# Reading a minibinder's interface with a nucleoside deaminase

Let's begin with the surface our binder covers. On this nucleoside deaminase from Flavobacteriaceae, it consists of the first few residues of the chain and a stretch near the other end, which includes a helix and a strand. Our structures and binding changes all come from computation, and no measurement has confirmed them.

Here is the target: MNLKNIYRHEKYMELAIEKAKNGRDSESGGAFGAVIVHNDEIIVEVYNQVAGKNDPTQHAELLAIQEACKKIGKNKLKECILYTSCEPCMMCLGACYWAKFKAIYYGASAEDAKENGYVYSNSYFDMNSDLRRGEFHLIQLMRNEALEVWK

And here is the starting binder, 64 residues long: QLKFKSEEEILDYADKRLDYFEENSDDPKYRNADWKMTQAVVDYLEDKDFDKAEKAINEVMKEV

This is the structural model for those sequences.
Amino acid sequence: MNLKNIYRHEKYMELAIEKAKNGRDSESGGAFGAVIVHNDEIIVEVYNQVAGKNDPTQHAELLAIQEACKKIGKNKLKECILYTSCEPCMMCLGACYWAKFKAIYYGASAEDAKENGYVYSNSYFDMNSDLRRGEFHLIQLMRNEALEVWK
Amino acid sequence: QLKFKSEEEILDYADKRLDYFEENSDDPKYRNADWKMTQAVVDYLEDKDFDKAEKAINEVMKEV
């Protein structure tokens, strides 16, 4: 990846953070956003819908994967990049395993989420974070901007 | 150990290495180096901590 590609990733991370703000300010949403991109084309932009759908699994990442499958089919997800305002939890990381994204960019870490009241499982935190982040190609980007969603 | 004299030098070095790692990413060693170098560059662009970036780049280059 070259430096110009890093600026392109910032553009898409900004959109994921904006979706998180939309979810925060919505009665139906939660403060988490996700964007899936295929060949520099935005496929989906979503926010957490746990409250609106009354379903604890409707995280931004899982919803984004499901919607992207409807639009471009499951076999193209391996050509996609996921941008998410917050590091995926255990459930969403499991979904990412099957999606096979080229890379995942996240804003706020799981540790940041914990400090803001969004506590992931003990088993999640007991895993070696470098192994977890390396396997899924997780790259933290625009952390400070992502944290502003919860301030 | 690599030593860099300027932001321009460290970013140019990292950019060239990232191109090589991505081109060779079928090898897990280079895929992992791509991931770590990308994070080191992103961190530097955000915090401008030159010494931290230099250390991170040197750690990546030990592995390849």

The binder's first helix lies along target M1, N2 and L3. Its second reaches target M1 and I6 and runs along the stretch from D130 to M142. Every mutation is in the binder, and each mutant is built on the running best and compared with it. At first, that is the starting design.

## 1. E22G

Binder E22, in the first helix, hydrogen-bonds to the backbone of target M1. Replacing it with glycine is predicted to be neutral, and the running best stays. G22 makes no lasting contact, and binder D15 also loses its bond to the target L3 backbone. Apparently neither bond is essential.

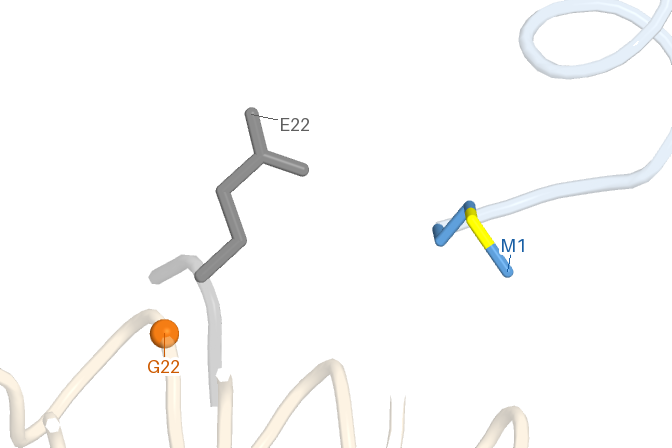
E22G beside target M1, with the old side chain gray, the new one orange and target residues blue, as in all the close-ups. Only one of the repeated predictions is pictured each time, with dashes for its possible hydrogen bonds; only those that persist from model to model count as bonds in the text.

## 2. W35I, T38L, L45M

We move to the second helix. W35 covers target D130, R133, G134, H137 and I139 and bonds to the L138 backbone. T38 touches target M1 and I139, and L45 touches target I6.

Computed binding goes down, so we keep none of these. I35 retains only target H137 and I139, L38 keeps the same partners, and M45 shifts to target Y7. Lost coverage may matter, but we cannot single out one mutation.

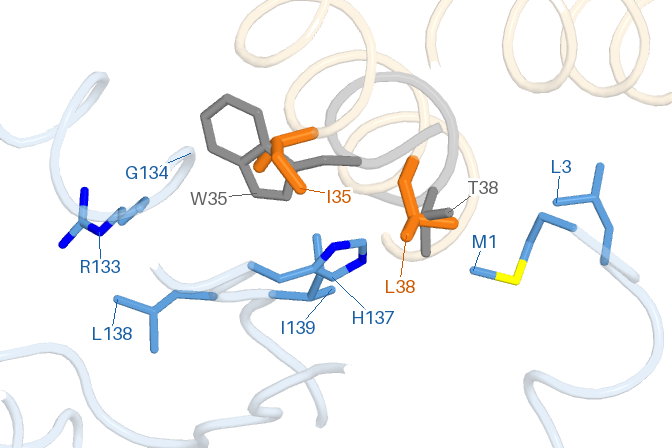
W35I and T38L near target M1, R133, H137 and I139.

## 3. T38W

Here we change only T38, which sits against target M1 and I139. The mutation is predicted to be deleterious. Tryptophan reaches the same residues, while binder E22 loses its bond to target M1 and binder V41 leaves target I6. The large ring probably disturbs its neighbours without finding a new partner.

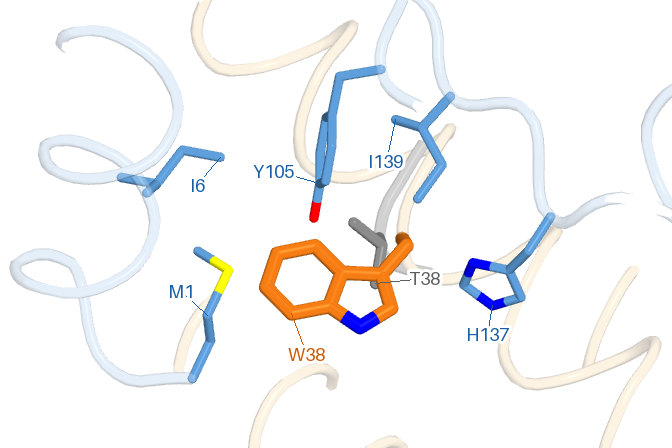
T38W among target M1, I6, Y105, H137 and I139.

## 4. D19E, R31L, E46A

Binder D19 only brushes target M1 and N2, and R31 grazes target K102, E135 and H137. E46 hydrogen-bonds to the target M142 backbone.

Together, the mutations lower computed binding. L31 settles against target H137, but E19 and A46 hold nothing steadily. Alanine's side chain cannot hydrogen-bond, which makes position 46 a plausible contributor.

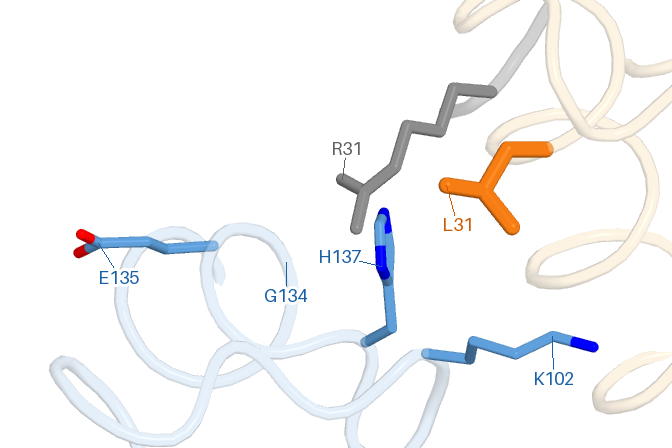
R31L near target K102, G134, E135 and H137.

## 5. L18F, D19K, E22W

All three sites face the target's N-terminus: L18 rests against M1, D19 skims M1 and N2, and E22 bonds to the M1 backbone.

This mutant is predicted to be deleterious. F18 still touches target M1, but K19 and W22 find no stable partner. Since glycine is tolerated at 22, the lost E22 bond alone is an unlikely explanation. The added bulk may suit this chain end poorly.

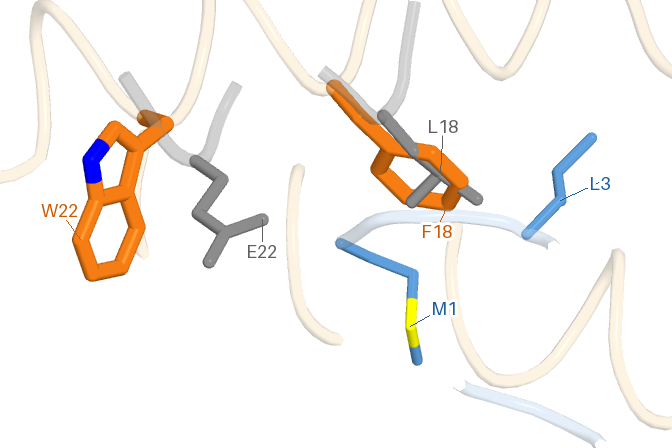
L18F and E22W beside target M1 and L3.

## 6. L18Y, R31Q, E46V

Again we change L18, which contacts target M1, now with the loosely engaged R31 and with E46, the partner of the target M142 backbone.

Computed binding drops. Y18 both touches target M1 and bonds to its backbone, but Q31 and V46 are disengaged, and binder D15 and E22 lose their backbone bonds. One new hydrogen bond seems insufficient to offset the losses.

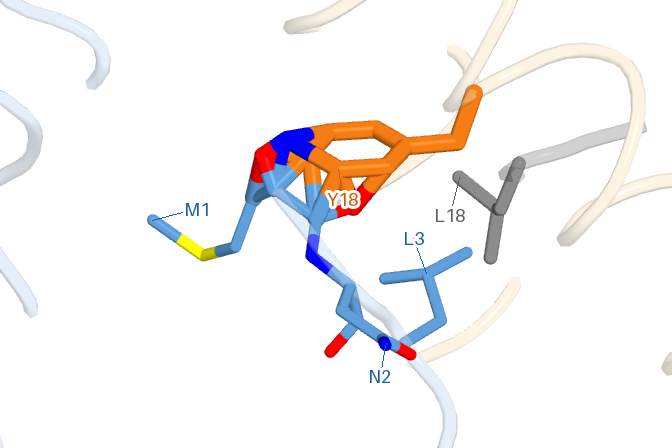
L18Y with target M1, N2 and L3.

## 7. L18F, R31M, T38V

L18 and T38 both touch target M1, and T38 also meets target I139. R31 sits at the fringe, near target E135.

The prediction is deleterious, so the starting design remains the running best. F18 moves to target L3, V38 keeps only target I139, and M31 has no steady partner. Binder E22 lets go of target M1 too, so neglect of that methionine is a possible cause.

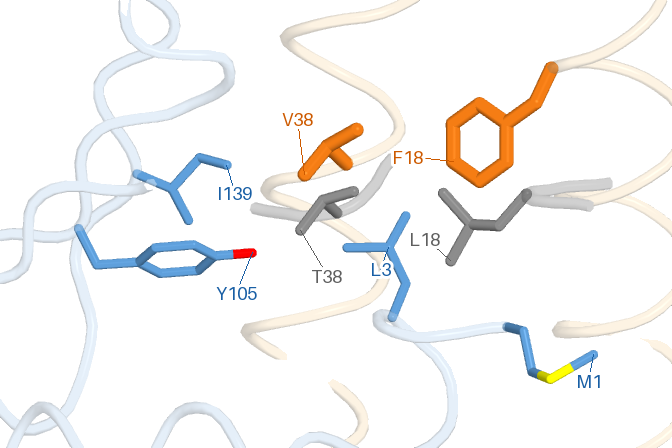
T38V and L18F near target M1, L3, Y105 and I139.

## 8. D15N, R31G, E46D

Binder D15 lies against target N2 and L3 and bonds to the L3 backbone. R31 makes glancing contacts around target E135, and E46 bonds to the target M142 backbone.

Computed binding goes down sharply. The mutant cannot be placed reliably on the target, so we have no new contacts to interpret. Glycine may destabilize the second helix while two polar contacts are disturbed, but that is conjecture.

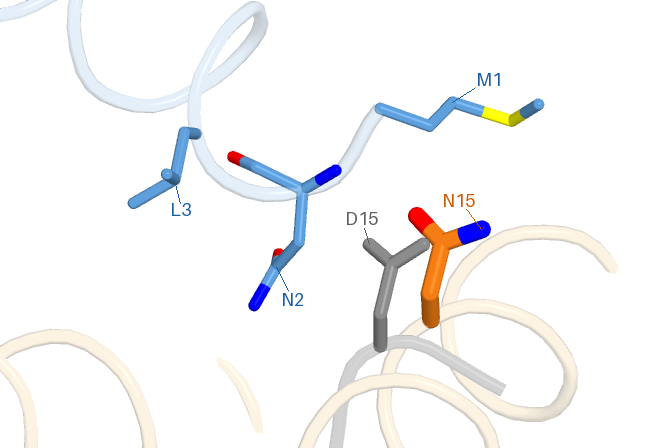
D15N beside target M1, N2 and L3.

## 9. V42S

V42, in the binder's second helix, makes nonpolar contact with target I6 and L141. Serine is predicted to be neutral, and we do not carry it forward. S42 bonds to the target Q140 backbone, while binder E46 switches from target M142 to N144. The new polar contacts may compensate for the lost packing.

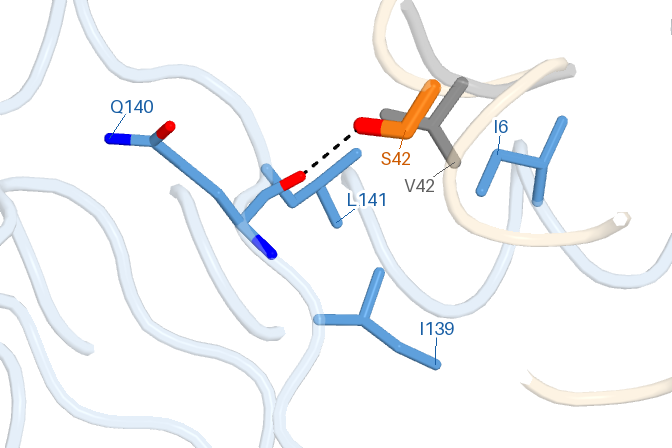
V42S among target I6, I139, Q140 and L141.

## 10. D15F, V42R, E46D

These mutations replace D15 at target N2 and L3, V42 at target I6 and L141, and E46 at the target M142 backbone.

The combination is predicted to be strongly deleterious, and no trustworthy binding arrangement emerges. A long, charged arginine could be awkward between nonpolar residues. However, this mutant and mutant 8 both alter positions 15 and 46, so the cause stays open.

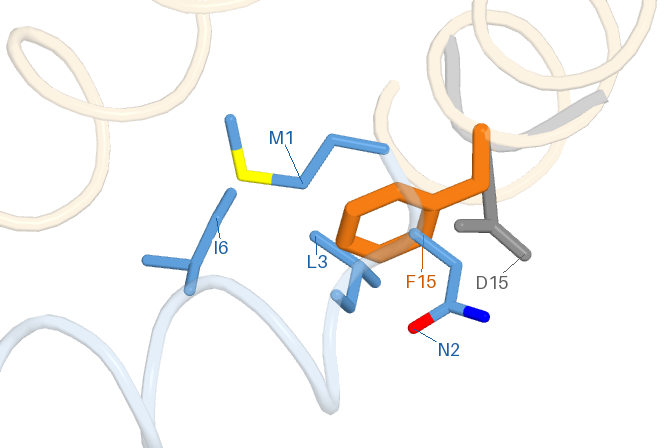
D15F near target M1, N2, L3 and I6, with the mutant laid onto the earlier design's pose.

## 11. E22D, N32I, L45Y

E22 bonds to the target M1 backbone, N32 has no regular partner, and L45 touches target I6.

Computed binding goes up, and this mutant becomes the running best. I32 meets target G134, Y45 spans target L3 and I6, and binder K36 forms a salt bridge with target D130. D22 is disengaged, and binder D15 leaves target L3. Broader nonpolar coverage is a reasonable explanation, though no mutation is tested alone. The salt bridge also appears in mutant 2, so it guarantees nothing.

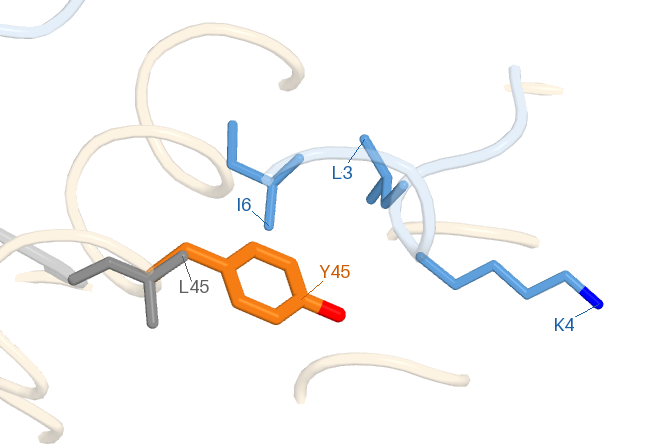
L45Y beside target L3, K4 and I6.

## 12. E46D

In the new running best, E46 touches target L141 and bonds to the M142 backbone, despite the like charge of target E10 nearby. Shortening it is predicted to be deleterious, so glutamate stays. D46 holds no contact consistently. Aspartate has the same charge with one fewer methylene, which suggests that reach matters here.

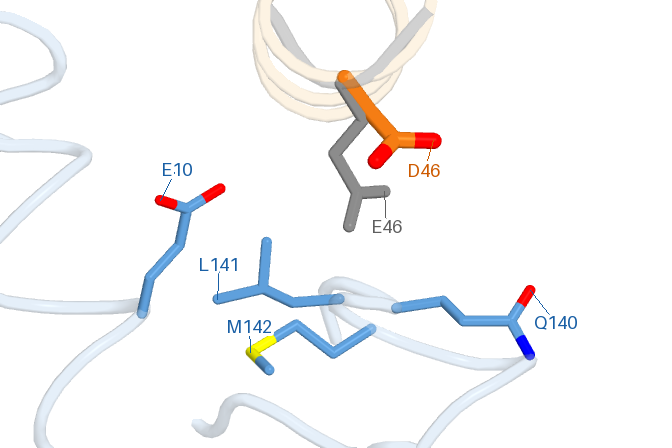
E46D near target E10, Q140, L141 and M142.

## 13. P28M

P28, early in the binder's second helix, has no settled contact with the target. Methionine is predicted to be beneficial, and we carry it forward. M28 lies against target E135, binder R31 now meets target G134 and E135, and binder T38 gains target H137. The longer, flexible side chain probably extends the interface along the target helix, although removing proline could also adjust the binder's backbone.

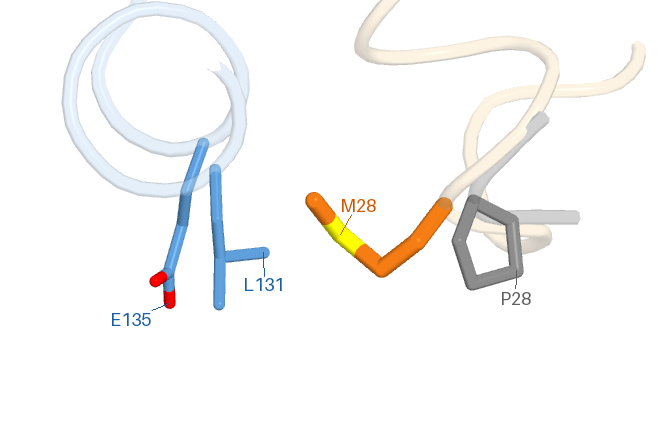
P28M with target L131 and E135.

## 14. R17M, L18E, W35V

In the running best, neither R17 nor L18 engages the target steadily. W35 covers target D130, R133 and G134 and bonds to the L138 backbone.

Computed binding rises, and all three mutations enter the running best. E18 touches target M1 and bonds to its backbone, while M17 stays uninvolved. V35 fits against target R133, H137 and I139, and binder R31 gains a bond to the target E135 backbone.

Glutamate may anchor the chain end well. We cannot conclude that smaller is better at 35, because isoleucine there belongs to a mutant with lower computed binding.

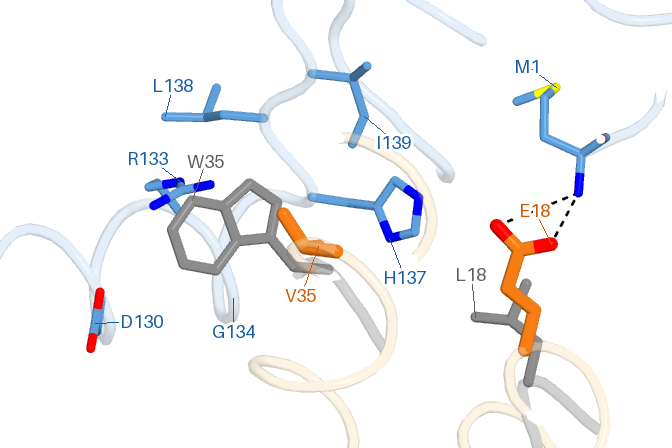
W35V and L18E with target M1, R133, H137 and I139.

## 15. E18D

E18 both rests against target M1 and hydrogen-bonds to its backbone. With aspartate, computed binding goes down, so we retain glutamate. D18 keeps the bond but loses the packing. Binder V41 also leaves target M1, and binder Q39 leaves target I139. Glutamate's extra methylene seems to supply a fit that the bond alone cannot.

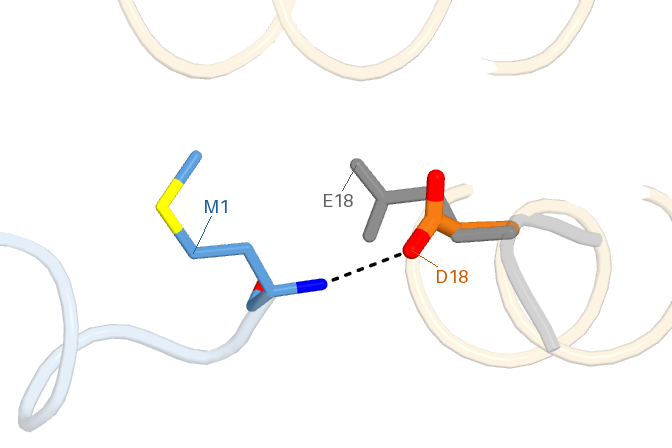
E18D beside target M1.

## 16. K16E, M28A, T38H

K16 has no persistent target contact, M28 lies against target G134 and E135, and T38 touches target M1 and I139.

This set is predicted to be deleterious, and the running best stands. H38 keeps its partners and adds hydrogen bonds to target Y105 and H137, while E16 remains unengaged. A28 only grazes target L131, and binder R31 loses its bond to target E135. Losing that edge of the interface may outweigh the new bonds, though the three effects are not separated.

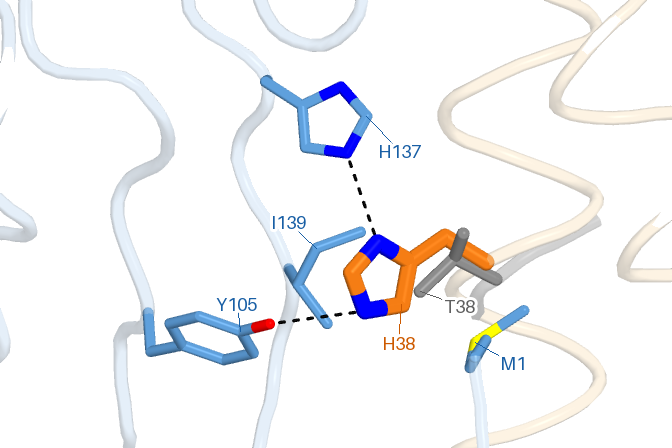
T38H among target M1, Y105, H137 and I139.

## What this target wants

The best design overall is mutant 14, which carries R17M, L18E, E22D, P28M, N32I, W35V and L45Y. Its modelled interface is confident, and its predicted binding is far better than the starting design's.

Here is its sequence: QLKFKSEEEILDYADKMEDYFDENSDDMKYRIADVKMTQAVVDYYEDKDFDKAEKAINEVMKEV

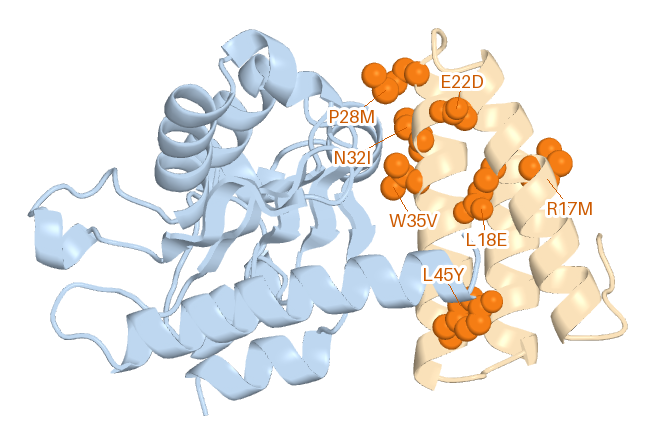
The whole final complex, with the target pale blue, the binder pale orange and side chains that differ from the start as orange spheres.

The predictions favor a binder whose second helix carries most of the interface. Along the target helix, they favor methionine at 28 against G134 and E135, in a design where binder I32 covers D130 and L131, binder R31 bonds to the E135 backbone and binder K36 pairs with D130. Binder V35, T38 and Q39 gather around target I139, with Q39 bonding to the Q140 backbone. Binder V41 meets target M1, and the ring of binder Y45 covers target L3 and I6. Support for I32, V35 and Y45 comes only from combined mutations.

The clearest lesson concerns length. At binder positions 18 and 46, the predictions favor glutamate, reaching target M1 and the M142 backbone respectively. Positions 22 and 42 look more forgiving, accepting glycine and serine respectively in the starting design. The predictions argue against aspartate at 18 or 46, against tryptophan at 38 and, more tentatively, against trimming the methionine at 28.